Side-chain recognition between a minibinder and glutathione S-transferase F6

The starting design is a helical minibinder of 68 residues, modelled with its second and third helices and its C-terminal tail against glutathione S-transferase F6 from a flowering plant. All structures and binding outcomes described here are computed predictions, not measurements.

Target sequence: MAGIKVFGHPASTATRRVLIALHEKNVDFEFVHVELKDGEHKKEPFILRNPFGKVPAFEDGDFKIFESRAITQYIAHEFSDKGNNLLSTGKDMAIIAMGIEIESHEFDPVGSKLVWEQVLKPLYGMTTDKTVVEEEEAKLAKVLDVYEHRLGESKYLASDHFTLVDLHTIPVIQYLLGTPTKKLFDERPHVSAWVADITSRPSAQKVL

Starting design: SDITLKEAAAKLKAAKANPGPAESFHKLHNGAAKAVRKYNANPGDYSDEDKKTKAEVQKLAFEIFGVQ

Predicted complex (target, then binder):
Amino acid sequence: MAGIKVFGHPASTATRRVLIALHEKNVDFEFVHVELKDGEHKKEPFILRNPFGKVPAFEDGDFKIFESRAITQYIAHEFSDKGNNLLSTGKDMAIIAMGIEIESHEFDPVGSKLVWEQVLKPLYGMTTDKTVVEEEEAKLAKVLDVYEHRLGESKYLASDHFTLVDLHTIPVIQYLLGTPTKKLFDERPHVSAWVADITSRPSAQKVL
Amino acid sequence: SDITLKEAAAKLKAAKANPGPAESFHKLHNGAAKAVRKYNANPGDYSDEDKKTKAEVQKLAFEIFGVQ
């Protein structure tokens, strides 16, 4: 089977972003496990695939790319004839691009800290820093207020159909729904309905 | 449905010996994390043997999934 490989780690939200996109597009792939515990991602041969030493990395035959959000855009464009449409064109694609930047800069850093403190630290025998949780929950609430307003105007964050903007939030949301932070999603009616919708997707369930 | 600490430990041992596809790793990670959170929420509901199993789950999970 020529060509699609994902080099990643199953705990990585960035890796899961790519996997969800492949599932949405019905694209077959090989998963190549990168061992993070032993630092495989920080040395050759992996750093030849991503010089910043982070998962995921991606191959389509001879084509090689890294950065999960660039990879999902490649997948959505290159396999546009398969599976579900994750993009738009013209001005509507500019709205998606804006949504991707907002998710990357406003949602993901806050959500990822909450996942680290509440999910990964306890699993690894470390102590949750409740002060960090409180601070990051306050920041997340502000981001979700912006999303709540937008979702009152549109079924999905960027469009009337599911796009990469919604997709990119799924791995962090999946983790947070198992924590007390879930209340921030539940108490916002449009966000709550949207979370139920996007997490019910077969692609999202395959990484749960 | 939820897995127990004992089930999580068994699945982590199996995964360490024979790593599966990414999909099964995601389910195992989520299930183990949830089992540990359930223990931490009500540790008095668990035996001393369960406490040892929780520690084993945490050790195995770090060995399989941990990041420096």

Along binder helix 2, Phe25 and His26 meet target Pro10, His29 lies among target Ala11, Leu123 and Tyr175, and Asn30 hydrogen-bonds to target Arg16. Further on, binder Val36 and Arg37 reach target Pro122 and Gly178, respectively. Helix 3 covers target Leu123 and Tyr124, and the tail follows the target loop around Lys37. Each mutant is made from, and compared with, the best design so far, called the template.

1. E63L replaces a helix 3 glutamate that only grazes target Glu35 and Lys37. In the prediction it appears detrimental to binding. The mutant cannot be placed reliably on the target, and the glutamate's faint contacts do not explain the loss.

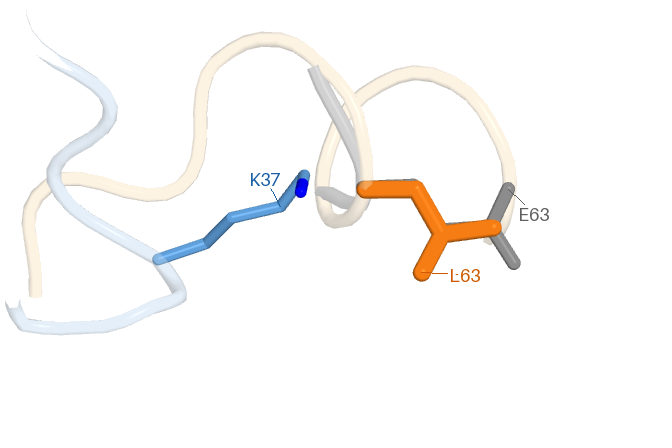
E63L near target Lys37, with the old side chain in gray, the new one in orange and the target in blue. Only one of the repeated predictions is pictured each time, with dashes for its possible hydrogen bonds; the description keeps to bonds found in a majority of the models.

2. Here E23P is examined, at a helix 2 glutamate resting against target Lys206. Predicted binding is essentially unaffected. The proline only brushes target Lys206, Val207 and Leu208, which suggests that the glutamate's contact contributes little.

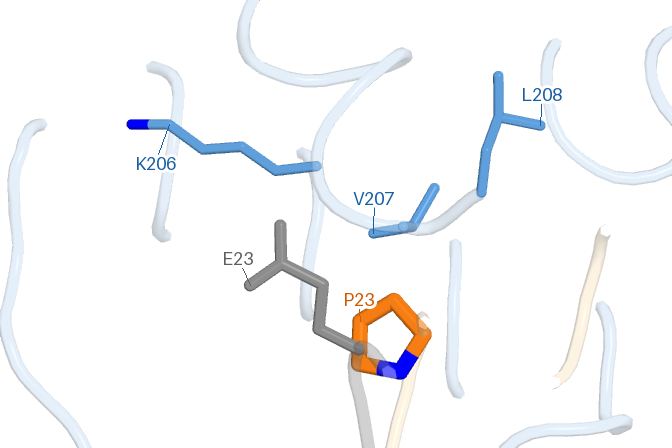
E23P beside target Lys206, Val207 and Leu208.

3. A17K changes a helix 1 alanine that has no persistent contact with the target. The result is a binder predicted to be on par with the template. The lysine finds no lasting partner either, as befits a position away from the interface.

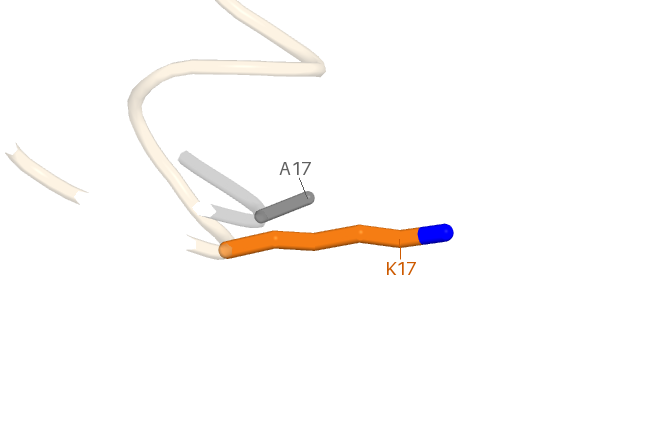
A17K, with no target residue close enough to be drawn.

4. Q68E alters the binder's last residue, which touches target Lys37 and Gly39 and hydrogen-bonds to the backbone of the former. The mutation appears inconsequential for modelled binding. The glutamate holds no steady contact, so these terminal interactions seem dispensable.

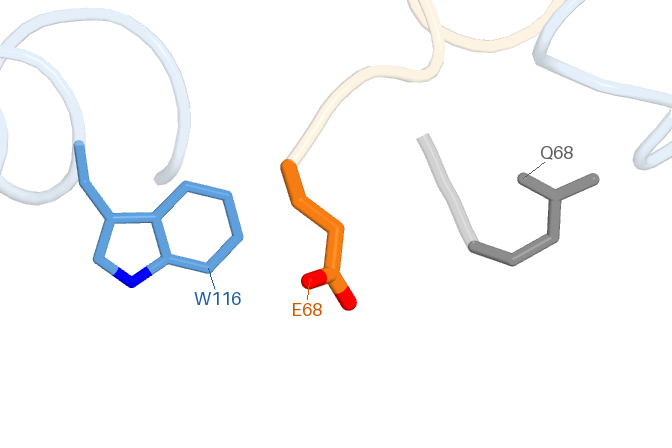
Q68E with target Trp116, the old binder laid onto the new pose.

5. Next is A33L, at a helix 2 alanine in glancing contact with target Val119 and Leu123. Binding is predicted to diminish. No dependable arrangement of the complex emerges, but one possibility is that leucine needs more room than this site offers.

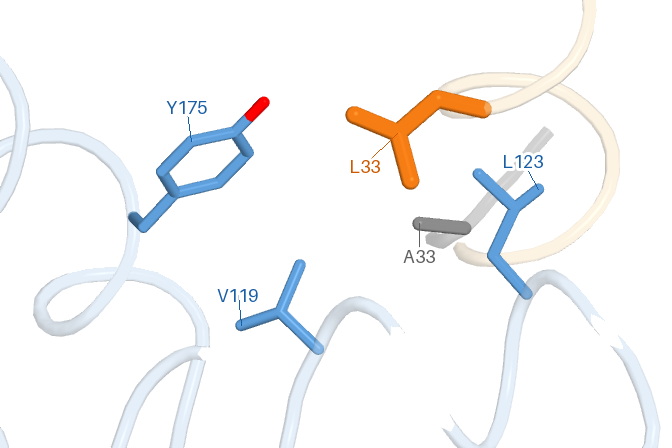
A33L with target Val119, Leu123 and Tyr175.

6. I64N puts a polar amide in place of a helix 3 isoleucine that skims target His9, His33 and Glu35. The mutant is expected to bind about as well as the template, although its placement is uncertain. The isoleucine's marginal contacts probably count for little.

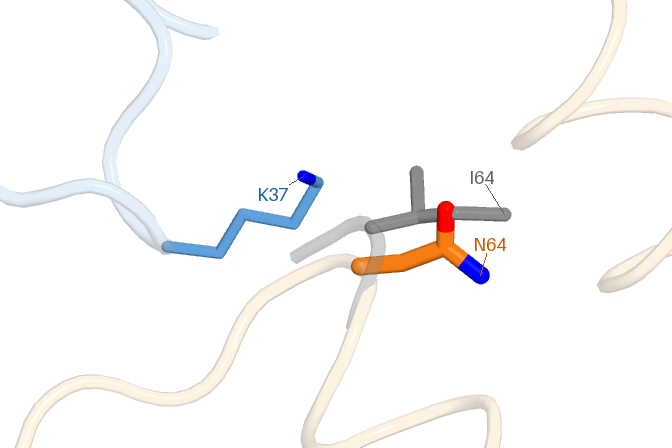
I64N with target Lys37.

7. R37K exchanges one positive side chain for another in helix 2, where the arginine lies against target Gly178 and hydrogen-bonds to its backbone. The exchange appears harmful to predicted binding. The mutant has no trustworthy placement to reveal why, but positive charge alone seems insufficient here.

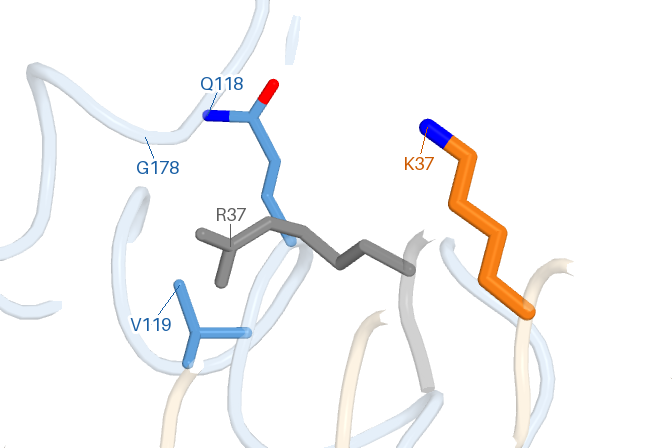
R37K with target Gln118, Val119 and Gly178.

8. V36E is examined at a helix 2 valine seated against target Pro122 and Leu123. Computed binding is diminished. The new contacts cannot be assigned with confidence, though a carboxylate would plausibly lose water against these nonpolar side chains and gain no partner in return. The starting design is still the template.

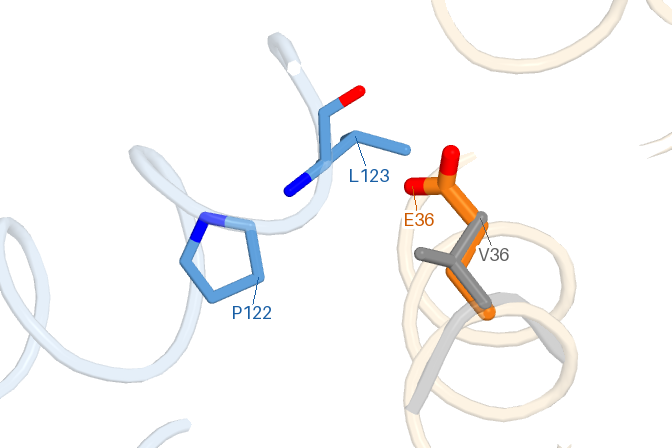
V36E with target Pro122 and Leu123, the mutant laid onto the template's pose.

9. R37L substitutes a nonpolar side chain for the binder arginine that hydrogen-bonds to the backbone of target Gly178. The result is a binder predicted to be far tighter, and it becomes the template. The leucine rests on target Pro122, while binder Gln58 gains contact with target Gly125 and binder Phe65 with target Tyr124. Covering the proline ring is apparently worth more than the lost hydrogen bond, and leucine may do this better than either long, charged side chain.

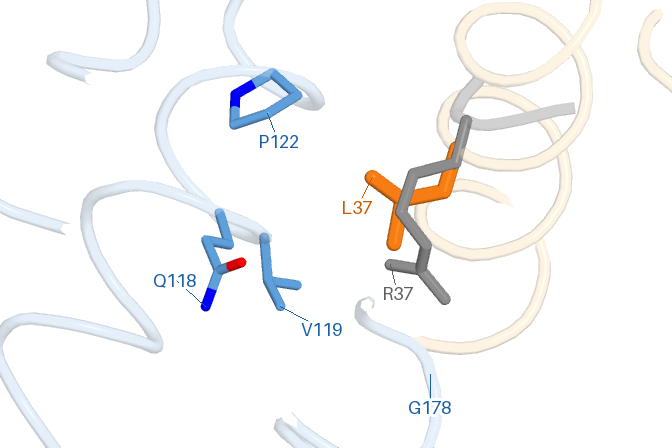
R37L with target Gln118, Val119, Pro122 and Gly178.

10. H26D changes a helix 2 histidine that touches target Pro10 and Val207 and hydrogen-bonds to the proline's backbone. In the model it appears detrimental to binding. The aspartate keeps both neighbors and trades the hydrogen bond for a salt bridge with target Arg16. That ion pair probably fails to repay the cost of holding a charge between nonpolar groups.

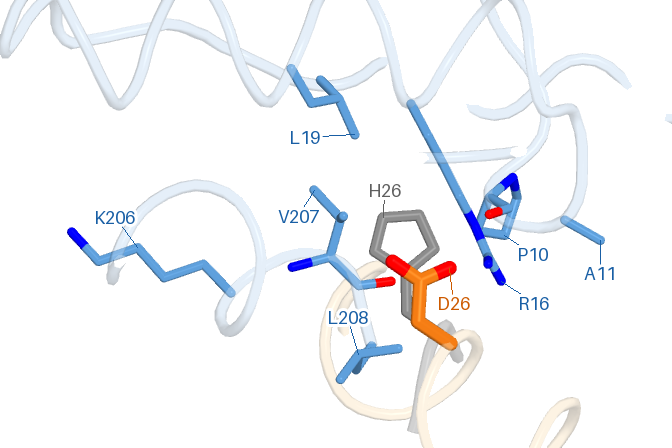
H26D among target residues including Pro10, Arg16, Leu19 and Val207.

11. Here H26I is examined, replacing the same histidine and its hydrogen bond to target Pro10. Predicted binding is greatly enhanced, and the mutation joins R37L in the template. The isoleucine fits against target Pro10, Arg16 and Val207, and binder Lys27 gains hydrogen bonds to the backbone of target Gln205 and Leu208. Taken with the aspartate mutant, this suggests a site that rewards nonpolar contact over polar pairing, despite the nearby arginine.

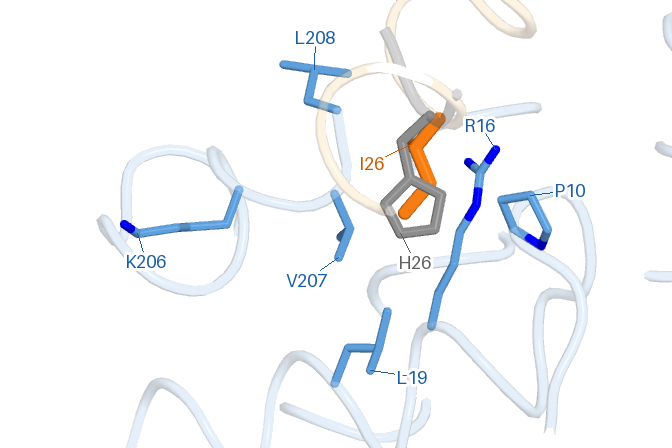
H26I among target residues including Pro10, Arg16, Leu19 and Val207.

12. F65W enlarges a helix 3 residue that contacts target His9 and Tyr124 and hydrogen-bonds to the latter through its backbone. Expected affinity is level with the template, which keeps phenylalanine. The tryptophan adds contact with target Pro10, and its backbone bond shifts to target His9. Binder Ala61 now reaches target Tyr124, while binder Gln68 loses a hydrogen bond to the backbone of target Gly39. Either aromatic ring seems to cover this surface adequately.

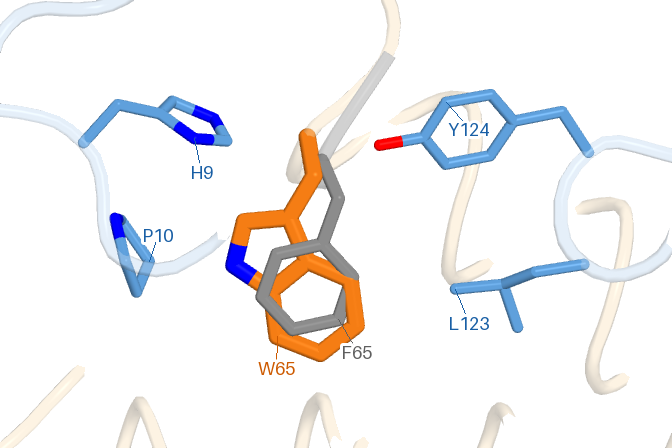
F65W with target His9, Pro10, Leu123 and Tyr124.

13. V36Y places an aromatic ring where the binder's valine meets target Pro122 and Leu123. It appears severely detrimental to predicted binding. The tyrosine touches the same pair, and binder His29 gains a hydrogen bond to target Tyr124. However, binder Leu37 leaves target Pro122, and binder Lys27 loses its bonds to target Gln205 and Leu208. The added bulk probably shifts helix 2 out of its seat.

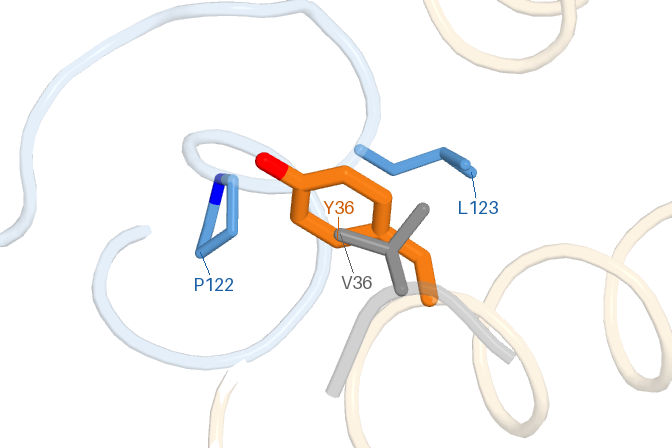
V36Y beside target Pro122 and Leu123.

14. H29R is examined at the helix 2 histidine nestled among target Ala11, Leu123 and Tyr175. Modelled binding is sharply diminished. The arginine hydrogen-bonds to target Tyr175 and the backbone of target Ala11, but gives up the leucine contact. Binder Lys27 loses its bonds to the target backbone, as does binder Gly66 at target Lys37. A compact ring seems to fit here in a way that a long, charged chain cannot.

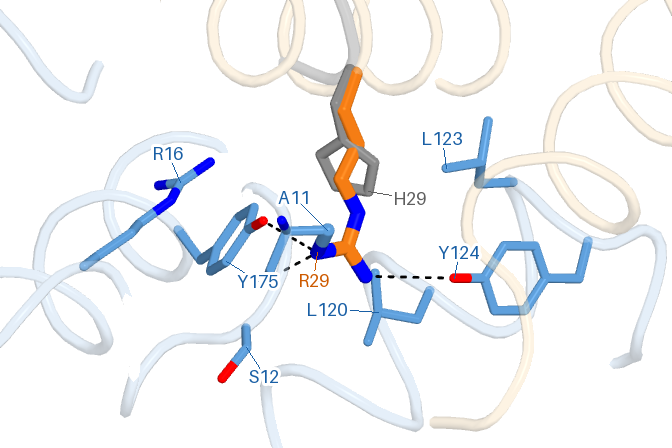
H29R among target residues including Ala11, Arg16, Leu123 and Tyr175.

15. Q58Y replaces a helix 3 glutamine that hydrogen-bonds to the backbone of target Pro122 and lies along target Leu123 and Gly125. The result is a binder predicted to be far looser than the template. The tyrosine adds contact with target Tyr124 but lacks the hydrogen bond, and bonds from binder Lys27 to target Leu208 and from binder Gln68 to target Gly39 also disappear. The amide probably has a reach and geometry that the rigid phenol cannot reproduce.

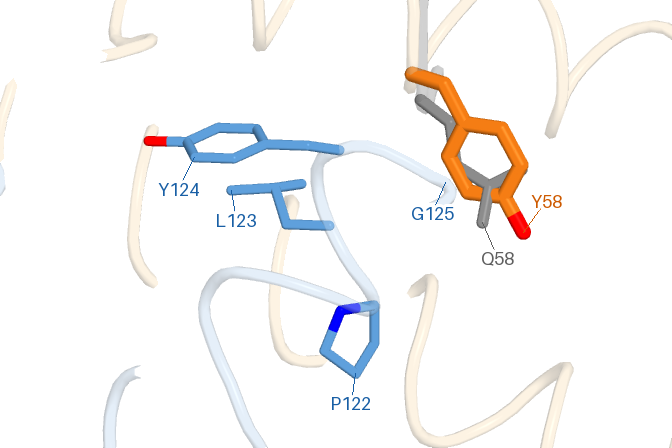
Q58Y with target Pro122, Leu123, Tyr124 and Gly125.

16. A61F enlarges a helix 3 alanine that abuts target Leu123. It appears highly unfavorable for computed binding. The ring touches target Leu123 and Tyr124, and binder Asn30 and Gln58 gain hydrogen bonds to the target backbone. Yet binder His29 parts from target Leu123, and binder Lys27 loses its bonds to target Gln205 and Leu208. The ring may act as a wedge where a methyl group allows close approach.

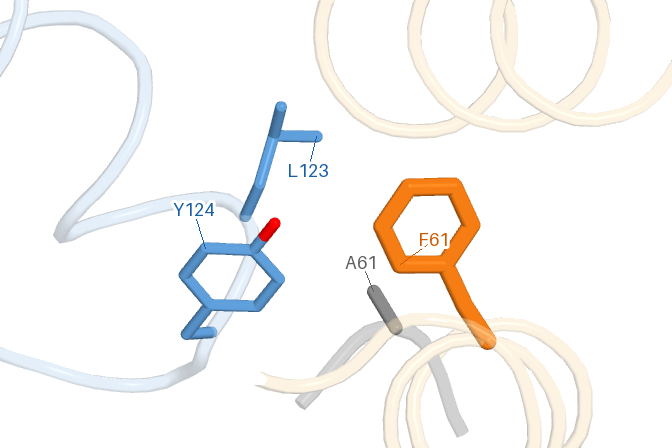
A61F beside target Leu123 and Tyr124.

17. Here F62Y is examined, adding a hydroxyl to the helix 3 ring that leans on target Tyr124. Predicted binding is little changed, and the template stands. The tyrosine keeps that contact and reaches target Lys37, while binder Gln68 loses its hydrogen bond to target Gly39. The shared ring probably does the useful work.

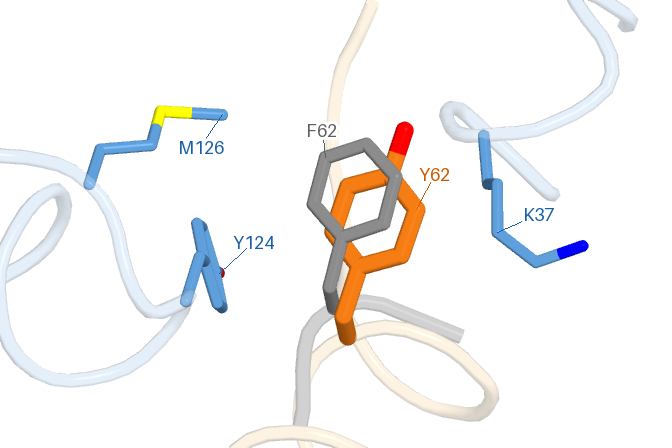
F62Y with target Lys37, Tyr124 and Met126.

18. F25E introduces a carboxylate in place of the helix 2 ring that contacts target Pro10 and His33. The mutant is predicted to bind more tightly and becomes the template. The glutamate retains only the contact with target Pro10 and forms no new bond, so the contacts do not explain the gain.

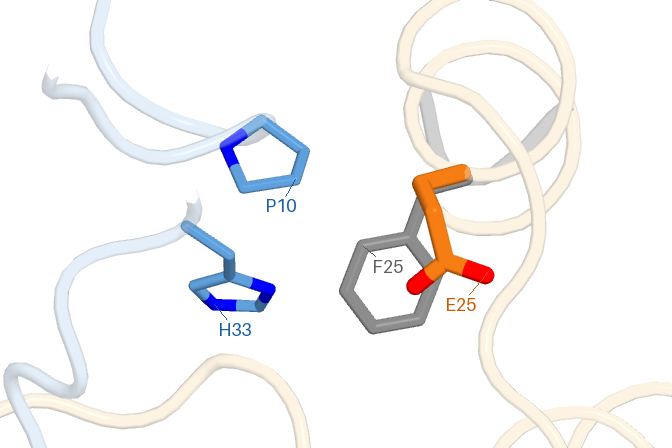
F25E beside target Pro10 and His33.

The best design of the series combines F25E, H26I and R37L. It is predicted to bind far better than the starting design, and its interface is modelled with confidence.

Final design: SDITLKEAAAKLKAAKANPGPAESEIKLHNGAAKAVLKYNANPGDYSDEDKKTKAEVQKLAFEIFGVQ

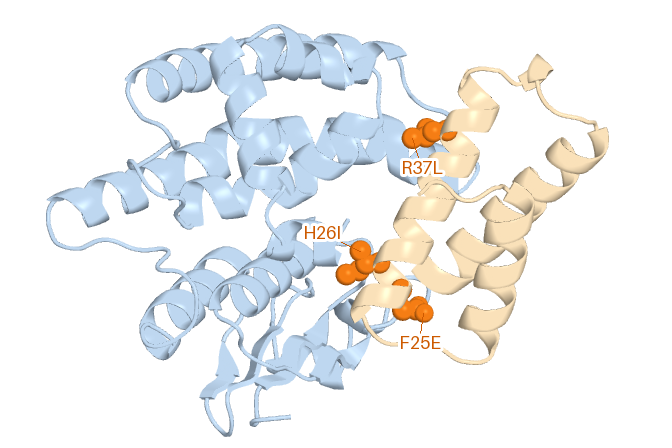
The whole final complex, with the target in pale blue, the binder in pale orange and the side chains that differ from the start as orange spheres.

Against this target, the predictions favor aliphatic side chains at two places on binder helix 2: isoleucine at position 26, against target Pro10 and Val207, and leucine at position 37, over target Pro122. Both outrank residues that offer hydrogen bonds. Glutamate is preferred to phenylalanine at binder position 25, for reasons that remain unclear.

Around target Pro122 and Leu123, the predictions favor a close fit, with a compact histidine at binder position 29, alanines at 33 and 61, valine at 36, and a glutamine at 58 that bonds to the target backbone. Aromatic rings at binder positions 62 and 65 cover target Tyr124 and allow some variation, while positions 17, 23, 64 and 68 each tolerate the one substitution tried.

The changes to avoid in the binder are negative charge at positions 26 and 36, lysine at 37, leucine at 63, and above all added bulk at 29, 36, 58 and 61, with a milder penalty at 33. In these models, the new contacts of a larger side chain often come at the expense of others across the interface.